Client: How can a binder cover greasy helical surface while also satisfying the polar groups around it? That is the problem posed by this site on Type II secretion system protein H from Pseudomonas entomophila.

The target sequence is: MMCALAVAGLLTHLGTSAYSAFSEVLHLSATARELAQTLRATRNEAMLRHQAVRIRPLEGNWGMGWGVSLEHDNQLLREHRLARPLRITASSAREVRFSRRGAPLGEGFGGITLDICQRTTLLSRHQVVLSPSGRVSLRSDEGRRCAGP

My starting minibinder, of 72 residues, is: SKEAMLRRHRRRLEAVLRAAGGDPTARQLYNIILSMIEQAEAVELTEAEEEEIDRILNKFINEFARFVRANQ

Modelled complex:
């Protein structure tokens, strides 16, 4: 009881918006890093297994999380569900595919940009970029906006 | 750097707790702010994000210090 009152007092004085902003900054950054690491690990796994692998957004929505599966039999290798959904928008493809040699496949020469969006402003705070060469870059270019719905 | 900024906040947070003289409410506020610092330590941040986190942590620690002074 007394611990809850002290917490409530501090948060009331500073406002819940300050804590929410803190939490959002960390969540966006952590999610962007996890997604970039997933792309890198998936490419490596396709090459190690000599099998095509793909990453698909959960329920068609990157902001809910993503699943990694073998392409030929749909064996699920990993699933990452975001406990707090985000807005994440993709530049072109709805999924990411890697050939058995680690080459990105699909339109745009297999490349994709995933924008990790700030909820209230629709600014892209982090960008996970997969080049056609298979290089994954994590960028934080300012001034970039997320694609609309 | 993020590490230097968070180390500075951690040191200040500990100093405020020492001034509180064992107050259990101050201990709880300390634990909350320490958790925020630890969460930020686990995440890479841009320079702009570091500045925002720095400002927010400063506000929380300032308010903690005000609480401790008011209850002495």
């Amino acid at each position: 009881m007394m611990c809850a009152l002290a917490v409530a007092g501090l948060l009331t004085h500073l406002g819940t918006s300050a804590y929410s902003a803190f939490s959002e900054v960390l969540h966006l950054s952590a999610t962007a890093r996890e997604l970039a690491q997933t792309l890198r690990a998936t490419r490596n796994e396709a090459m190690l297994r000599h099998q095509a692998v793909r990453i698909r957004p959960l329920e068609g929505n990157w902001g809910m999380g993503w699943g990694v599966s073998l392409e030929h039999d749909n064996q699920l290798l990993r699933e990452h569900r975001l406990a707090r959904p985000l807005r994440i928008t993709a530049s072109s493809a709805r999924e990411v595919r890697f050939s058995r040699r680690g080459a990105p496949l699909g339109e745009g020469f297999g490349g994709i940009t995933l924008d990790i969006c700030q909820r209230t402003t629709l600014l892209s705070r982090h960008q996970v970029v997969l080049s056609p060469s298979g290089r994954v870059s994590l960028r934080s270019d300012e001034g970039r906006r997320c694609a609309g719905p | 750097s993020k590490e230097a900024m968070l180390r500075r906040h951690r040191r200040r947070l500990e100093a405020v707790l020492r001034a509180a003289g064992g107050d259990p409410t101050a201990r709880q506020l300390y634990n909350i702010i320490l958790s925020m610092i630890e969460q930020a330590e686990a995440v890479e941040l841009t320079e702009a994000e570091e500045e925002e986190i720095d400002r927010i942590l400063n506000k929380f620690i300032n308010e903690f210090a005000r609480f401790v002074r008011a209850n002495q």

Consultant: It lays nonpolar side chains from its second and third helices against that surface, while the connecting loop offers a salt bridge. Every structure and outcome we discuss is a computed prediction, untested by experiment.

Client: True or false: E49Q+F60Q strengthens predicted binding. Binder Glu49 touches target Val25 and hydrogen-bonds to His126, while binder Phe60 rests against target Leu10, Leu14 and Tyr19.

Consultant: False; predicted binding gets weaker. The binder settles differently, with Gln49 against target Leu11 and Gln60 against target Phe22. Taking an aromatic ring from a greasy patch is a plausible cause, though the edits are not separated.

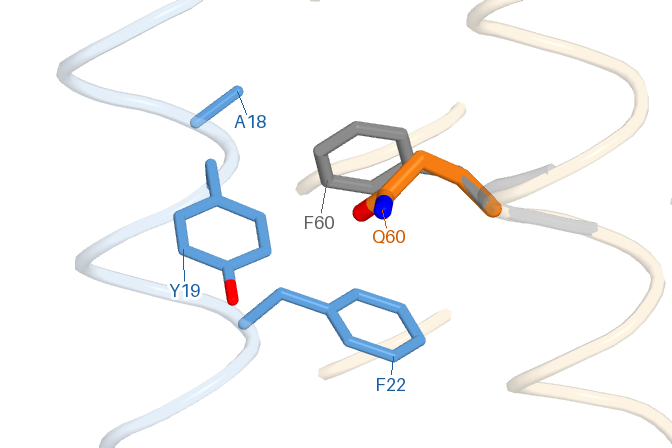
F60Q near target Ala18, Tyr19 and Phe22, with the old binder laid onto the new pose; the old side chain is gray, the new orange and target residues blue. Dashes in these pictures mark polar contacts in a single prediction; the text goes by what most predictions agree on, which may be fewer bonds.

Client: Tell me whether L29I+F60Y improves computed affinity. Binder Leu29 contacts target Ala6 and Leu10, and Phe60 covers the patch just described.

Consultant: No, predicted affinity drops sharply, and no reliable binding arrangement emerges. Earlier branching or a buried hydroxyl might spoil the fit, but there are no contacts to settle which.

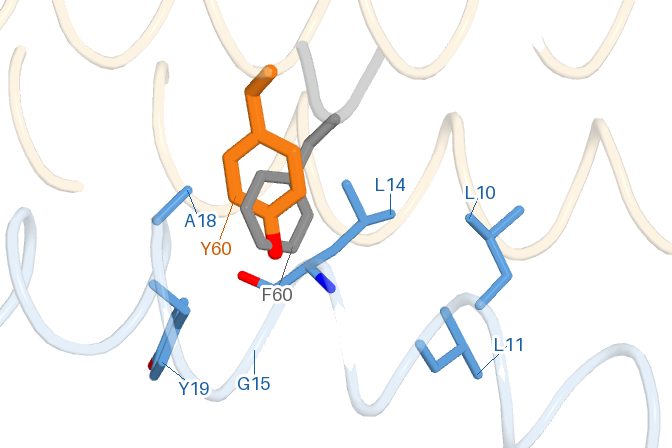
F60Y with target Leu10, Leu11, Leu14, Gly15, Ala18 and Tyr19.

Client: Is I32V+E49D predicted to favour binding or disfavour it? Binder Ile32 touches target Val7, and Glu49 meets target Val25 and His126.

Consultant: The prediction favours it, so this design becomes the incumbent, the base for further edits. Val32 has no steady contact. Asp49 still touches target Val25 and forms a salt bridge with Arg125. Binder Glu52 gains both of those contacts too, and Ile53 reaches target Leu26. The shorter acid probably places its charge better.

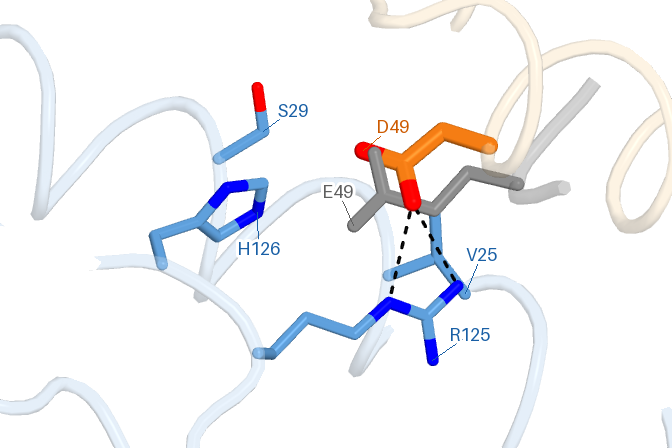
E49D with target Val25, Ser29, Arg125 and His126.

Client: Assuming V43A+I53F were built, would it be expected to beat the incumbent? Binder Val43 now touches target Leu26, and Ile53 sits among target Phe22, Val25 and Leu26.

Consultant: Probably not; it is predicted to fall far short, with no dependable placement on the target. The ring may be too bulky, or alanine may leave the loop poorly supported.

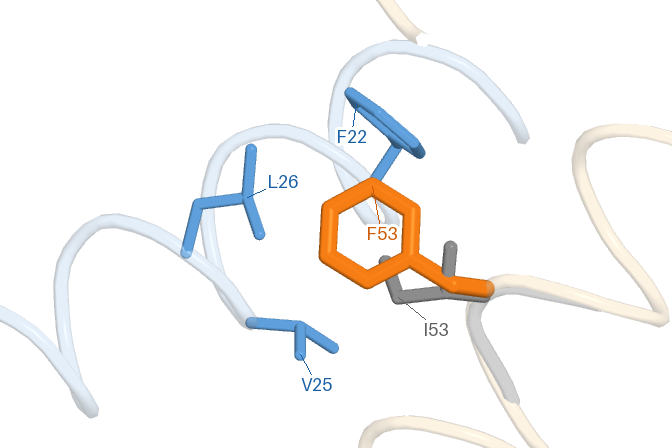
I53F with target Phe22, Val25 and Leu26, the variant laid onto the earlier design's pose.

Client: Would L13A+K59L make predicted binding weaker or stronger? Leu13, in the binder's first helix, has no steady target contact, and Lys59 only grazes target Leu14.

Consultant: Much weaker, by prediction, and the binder cannot be placed with confidence. Interface contacts do not explain this; perhaps Leu13 supports the binder's own fold.

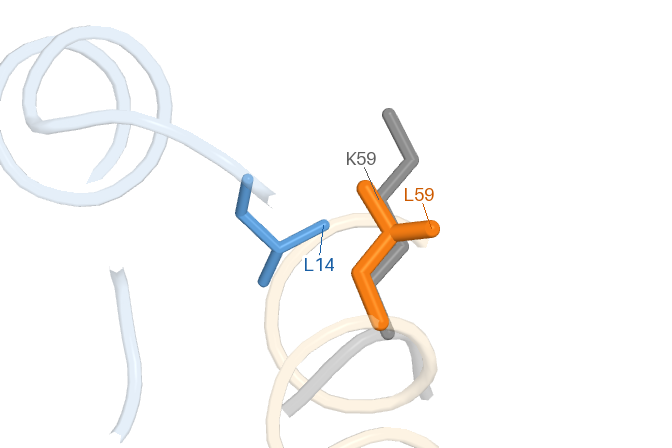
K59L beside target Leu14.

Client: Indicate whether T46D+A48K raises, lowers or preserves modelled binding. Thr46, in the binder's loop, brushes target His126 and Ser140, and Ala48 scarcely reaches target Glu142.

Consultant: It raises predicted binding, and both edits join the incumbent. Asp46 hydrogen-bonds to target Ser140, and Lys48 forms a salt bridge with target Glu142. Binder Val43, Leu45 and Asp49 also gain contacts with target Ala30, Leu26 and His126, respectively. Turning glancing contacts into matched polar pairs likely anchors this edge.

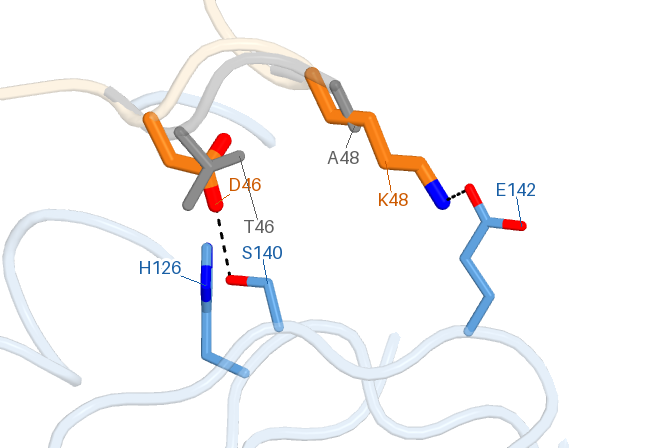
T46D+A48K with target His126, Ser140 and Glu142.

Client: True or false: V43L+I53Y strengthens predicted binding. Binder Val43 lies against target Leu26 and Ala30, and Ile53 against target Phe22, Val25 and Leu26.

Consultant: False; modelled binding gets far weaker. The binder shifts, leaving Leu43 skimming target Leu10 and Leu14, and Tyr53 on target Leu11. This again suggests little room for a ring at binder position 53, although both aromatic designs also alter Val43.

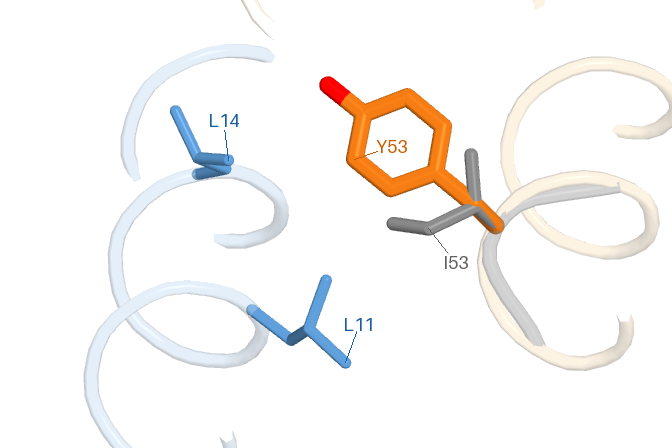
I53Y near target Leu11 and Leu14, with the old binder laid onto the new pose.

Client: Does D46T+D49E improve predicted affinity? Binder Asp46 hydrogen-bonds to target Ser140, and Asp49 engages target Val25, Arg125 and His126.

Consultant: No, computed affinity drops. Thr46 hardly reaches target Ser140, and Glu49 keeps target Val25 and His126 but loses the Arg125 bridge. Farther away, binder Glu63 and Arg66 lose their hydrogen bonds to target His13. Glutamate has the same charge as aspartate, so geometry seems to matter at position 49.

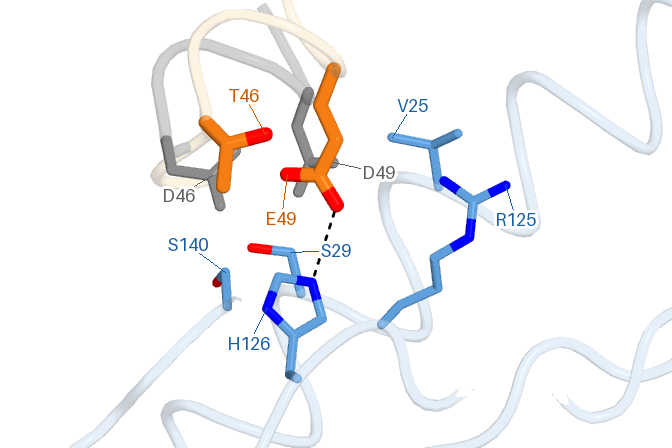
D46T+D49E with target Val25, Ser29, Arg125, His126 and Ser140.

Client: Is V32T+I53V expected to favour binding or disfavour it? In the incumbent, Val32 just brushes target Val7, while Ile53 contacts target Phe22, Val25 and Leu26.

Consultant: Neither, the prediction suggests, so the incumbent stays. Thr32 has no steady contact, Val53 keeps only target Phe22, and binder Leu29 moves from target Leu10 to Leu11. The hydrogen bonds to target His13 vanish here too, so they appear dispensable.

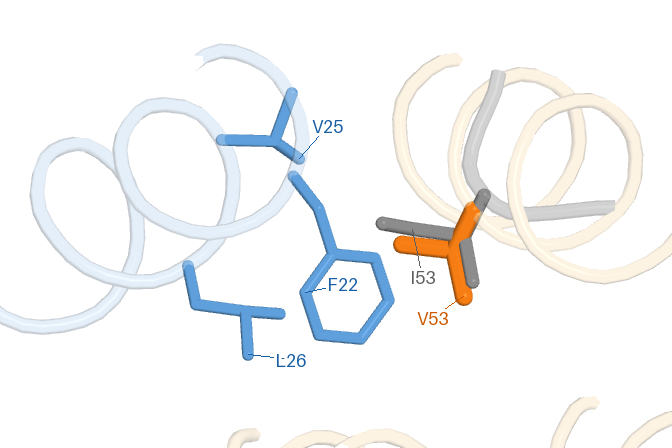
I53V with target Phe22, Val25 and Leu26.

Client: If Q28K+E52P were built, would it be predicted to beat the incumbent? Binder Gln28 touches target Cys3, and Glu52 touches target Val25 and pairs with Arg125.

Consultant: Probably not; it is expected to fall short. Lys28 has no lasting contact, and Pro52 keeps target Val25 without the salt bridge. Binder Lys48 and Asp49 gain hydrogen bonds to the target's Ser140 backbone and Ser29, respectively, while those to target His13 go. Proline lacks a backbone amide hydrogen and may disturb the third helix.

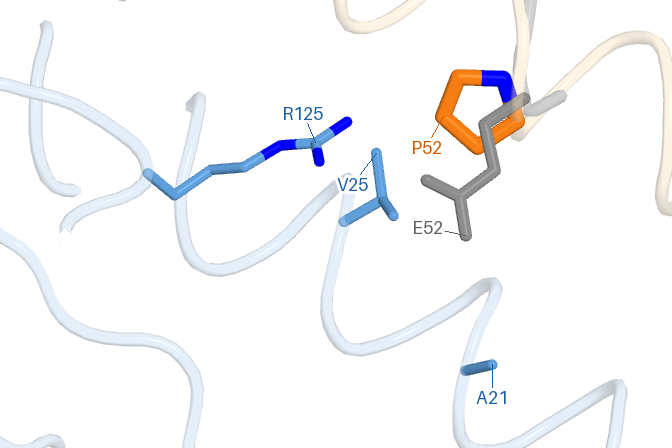
E52P with target Ala21, Val25 and Arg125.

Client: Would D49E+R66Q make computed binding weaker or stronger? Binder Asp49 meets target Val25, Arg125 and His126, and Arg66 hydrogen-bonds to target His13.

Consultant: Weaker, the model predicts. Glu49 again retains target Val25 and His126 but misses Arg125, and neither Gln66 nor binder Glu63 holds target His13. Since the His13 hydrogen bonds can go without evident cost, the longer acid is the likelier cause.

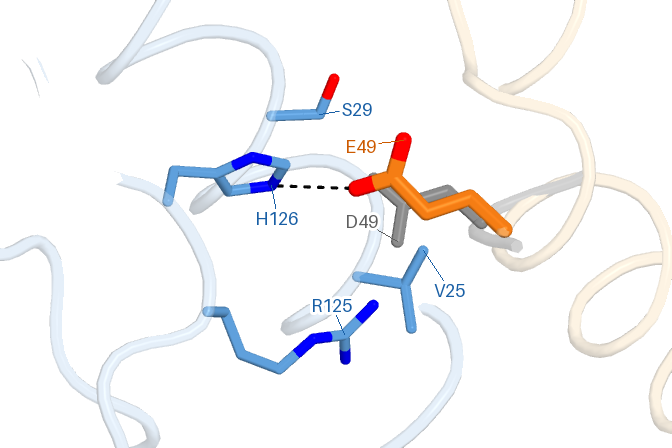
D49E with target Val25, Ser29, Arg125 and His126.

Client: Indicate whether Q39M+A40Q raises, lowers or preserves modelled binding. Both binder residues lightly touch target Phe22 and Leu26, and Gln39 also grazes target Tyr19.

Consultant: It lowers predicted binding greatly, leaving no trustworthy arrangement of the complex. Light contact need not mean spare room, and glutamine may crowd a space that suits alanine, but that is conjecture.

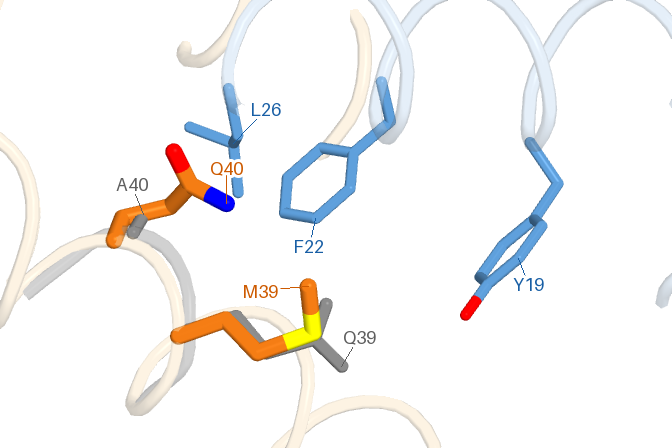
Q39M+A40Q with target Tyr19, Phe22 and Leu26, the variant laid onto the earlier design's pose.

Client: True or false: K48H+D49I strengthens predicted binding. Binder Lys48 pairs with target Glu142, and Asp49 with target Arg125, alongside Val25 and His126.

Consultant: False; computed binding is far weaker. The binder sits differently, with His48 lacking a steady partner and Ile49 against target Val7. Removing both charges probably releases the polar edge that helps to position it.

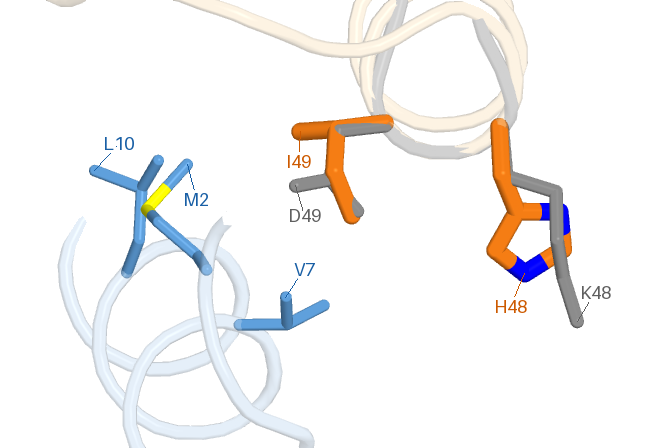
K48H+D49I near target Met2, Val7 and Leu10, with the old binder laid onto the new pose.

Client: Tell me whether D49G+I53V improves computed affinity. Both binder residues touch target Val25; Asp49 also holds target Arg125 and His126, and Ile53 target Phe22 and Leu26.

Consultant: No, predicted affinity drops steeply. Gly49 makes only faint contact with target Val25 and Arg125, Val53 keeps just target Phe22, and the hydrogen bonds to target His13 go. Because I53V is tolerated alongside V32T, suspicion falls on glycine, which removes the acid and tends to loosen helices.

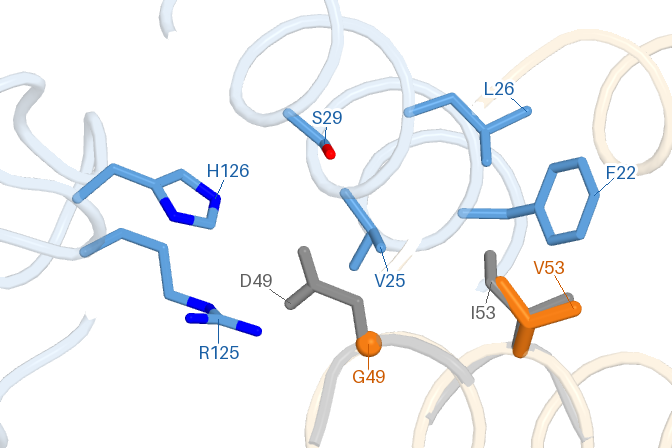
D49G+I53V with target Phe22, Val25, Leu26, Ser29, Arg125 and His126.

Client: Is Q28W+M36Y predicted to favour binding or disfavour it? Binder Gln28 contacts target Cys3, and Met36 nestles against target Tyr19 and Phe22.

Consultant: It strongly disfavours binding in the model. Trp28 meets target Val7, Tyr36 keeps methionine's partners, and binder Gln39 gains a hydrogen bond to target Tyr19. However, binder Glu63 leaves target Leu14, and the hydrogen bonds to target His13 break. The bulky rings may shift the helices, though the contacts hardly explain so large a loss.

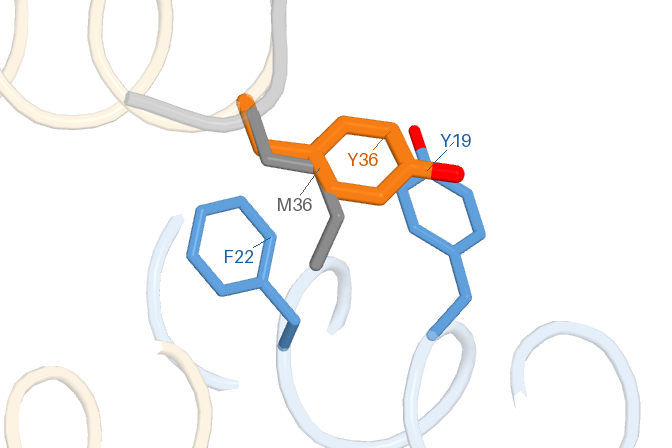
M36Y with target Tyr19 and Phe22.

Client: Assuming E52K+I53V were built, would it be expected to beat the incumbent? Binder Glu52 touches target Val25 and bridges to Arg125, while Ile53 contacts target Phe22, Val25 and Leu26.

Consultant: Probably not; they are predicted to be about even, so the incumbent stays. Lys52 keeps target Val25, and Val53 keeps target Phe22. Binder Asp46 now forms a salt bridge with target Arg125, which may compensate for the lost one.

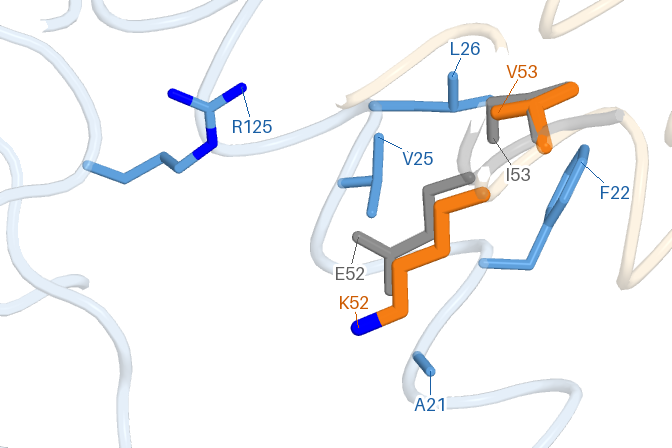
E52K+I53V with target Ala21, Phe22, Val25, Leu26 and Arg125.

Client: Which design comes out best overall?

Consultant: The one carrying I32V+T46D+A48K+E49D. It is predicted to bind far better than the start, with a confidently modelled interface.

Its sequence is: SKEAMLRRHRRRLEAVLRAAGGDPTARQLYNVILSMIEQAEAVELDEKDEEEIDRILNKFINEFARFVRANQ

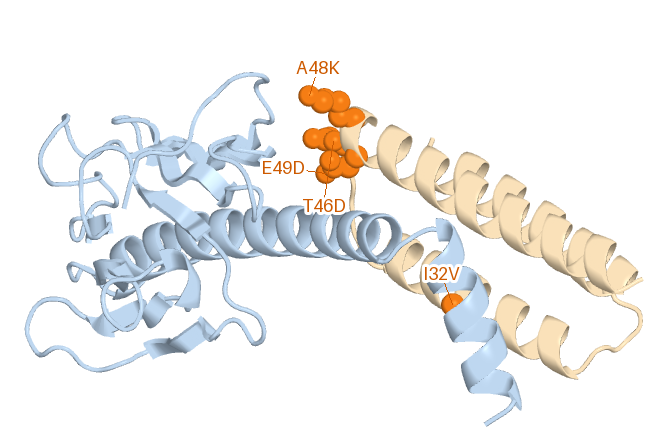
The whole final complex, with the target pale blue, the binder pale orange and side chains that differ from the start as orange spheres.

Client: What does this target want from a binder?

Consultant: The predictions favour a closely fitted nonpolar core with a complementary charged edge. In the core, binder Leu29 covers target Ala6 and Leu10, and binder Phe60 covers target Leu10, Leu14, Ala18 and Tyr19. Binder Met36, Ile53, Ile56 and Leu57 surround target Phe22, with position 53 suited to isoleucine or valine.

At the edge, they favour a short acid at binder position 49 for target Arg125 and His126; every design replacing that aspartate fares worse. Binder Asp46 and Lys48, facing target Ser140 and Glu142, help as a pair. Binder position 32, the charge at 52 and the hydrogen bonds to target His13 look negotiable.

Because the edits come in pairs, individual blame remains an inference. Still, the predictions argue against rings at binder position 53, more polar replacements for Phe60, proline or glycine in the third helix, added bulk along the second helix's contact face, and trimming residues that may support the fold.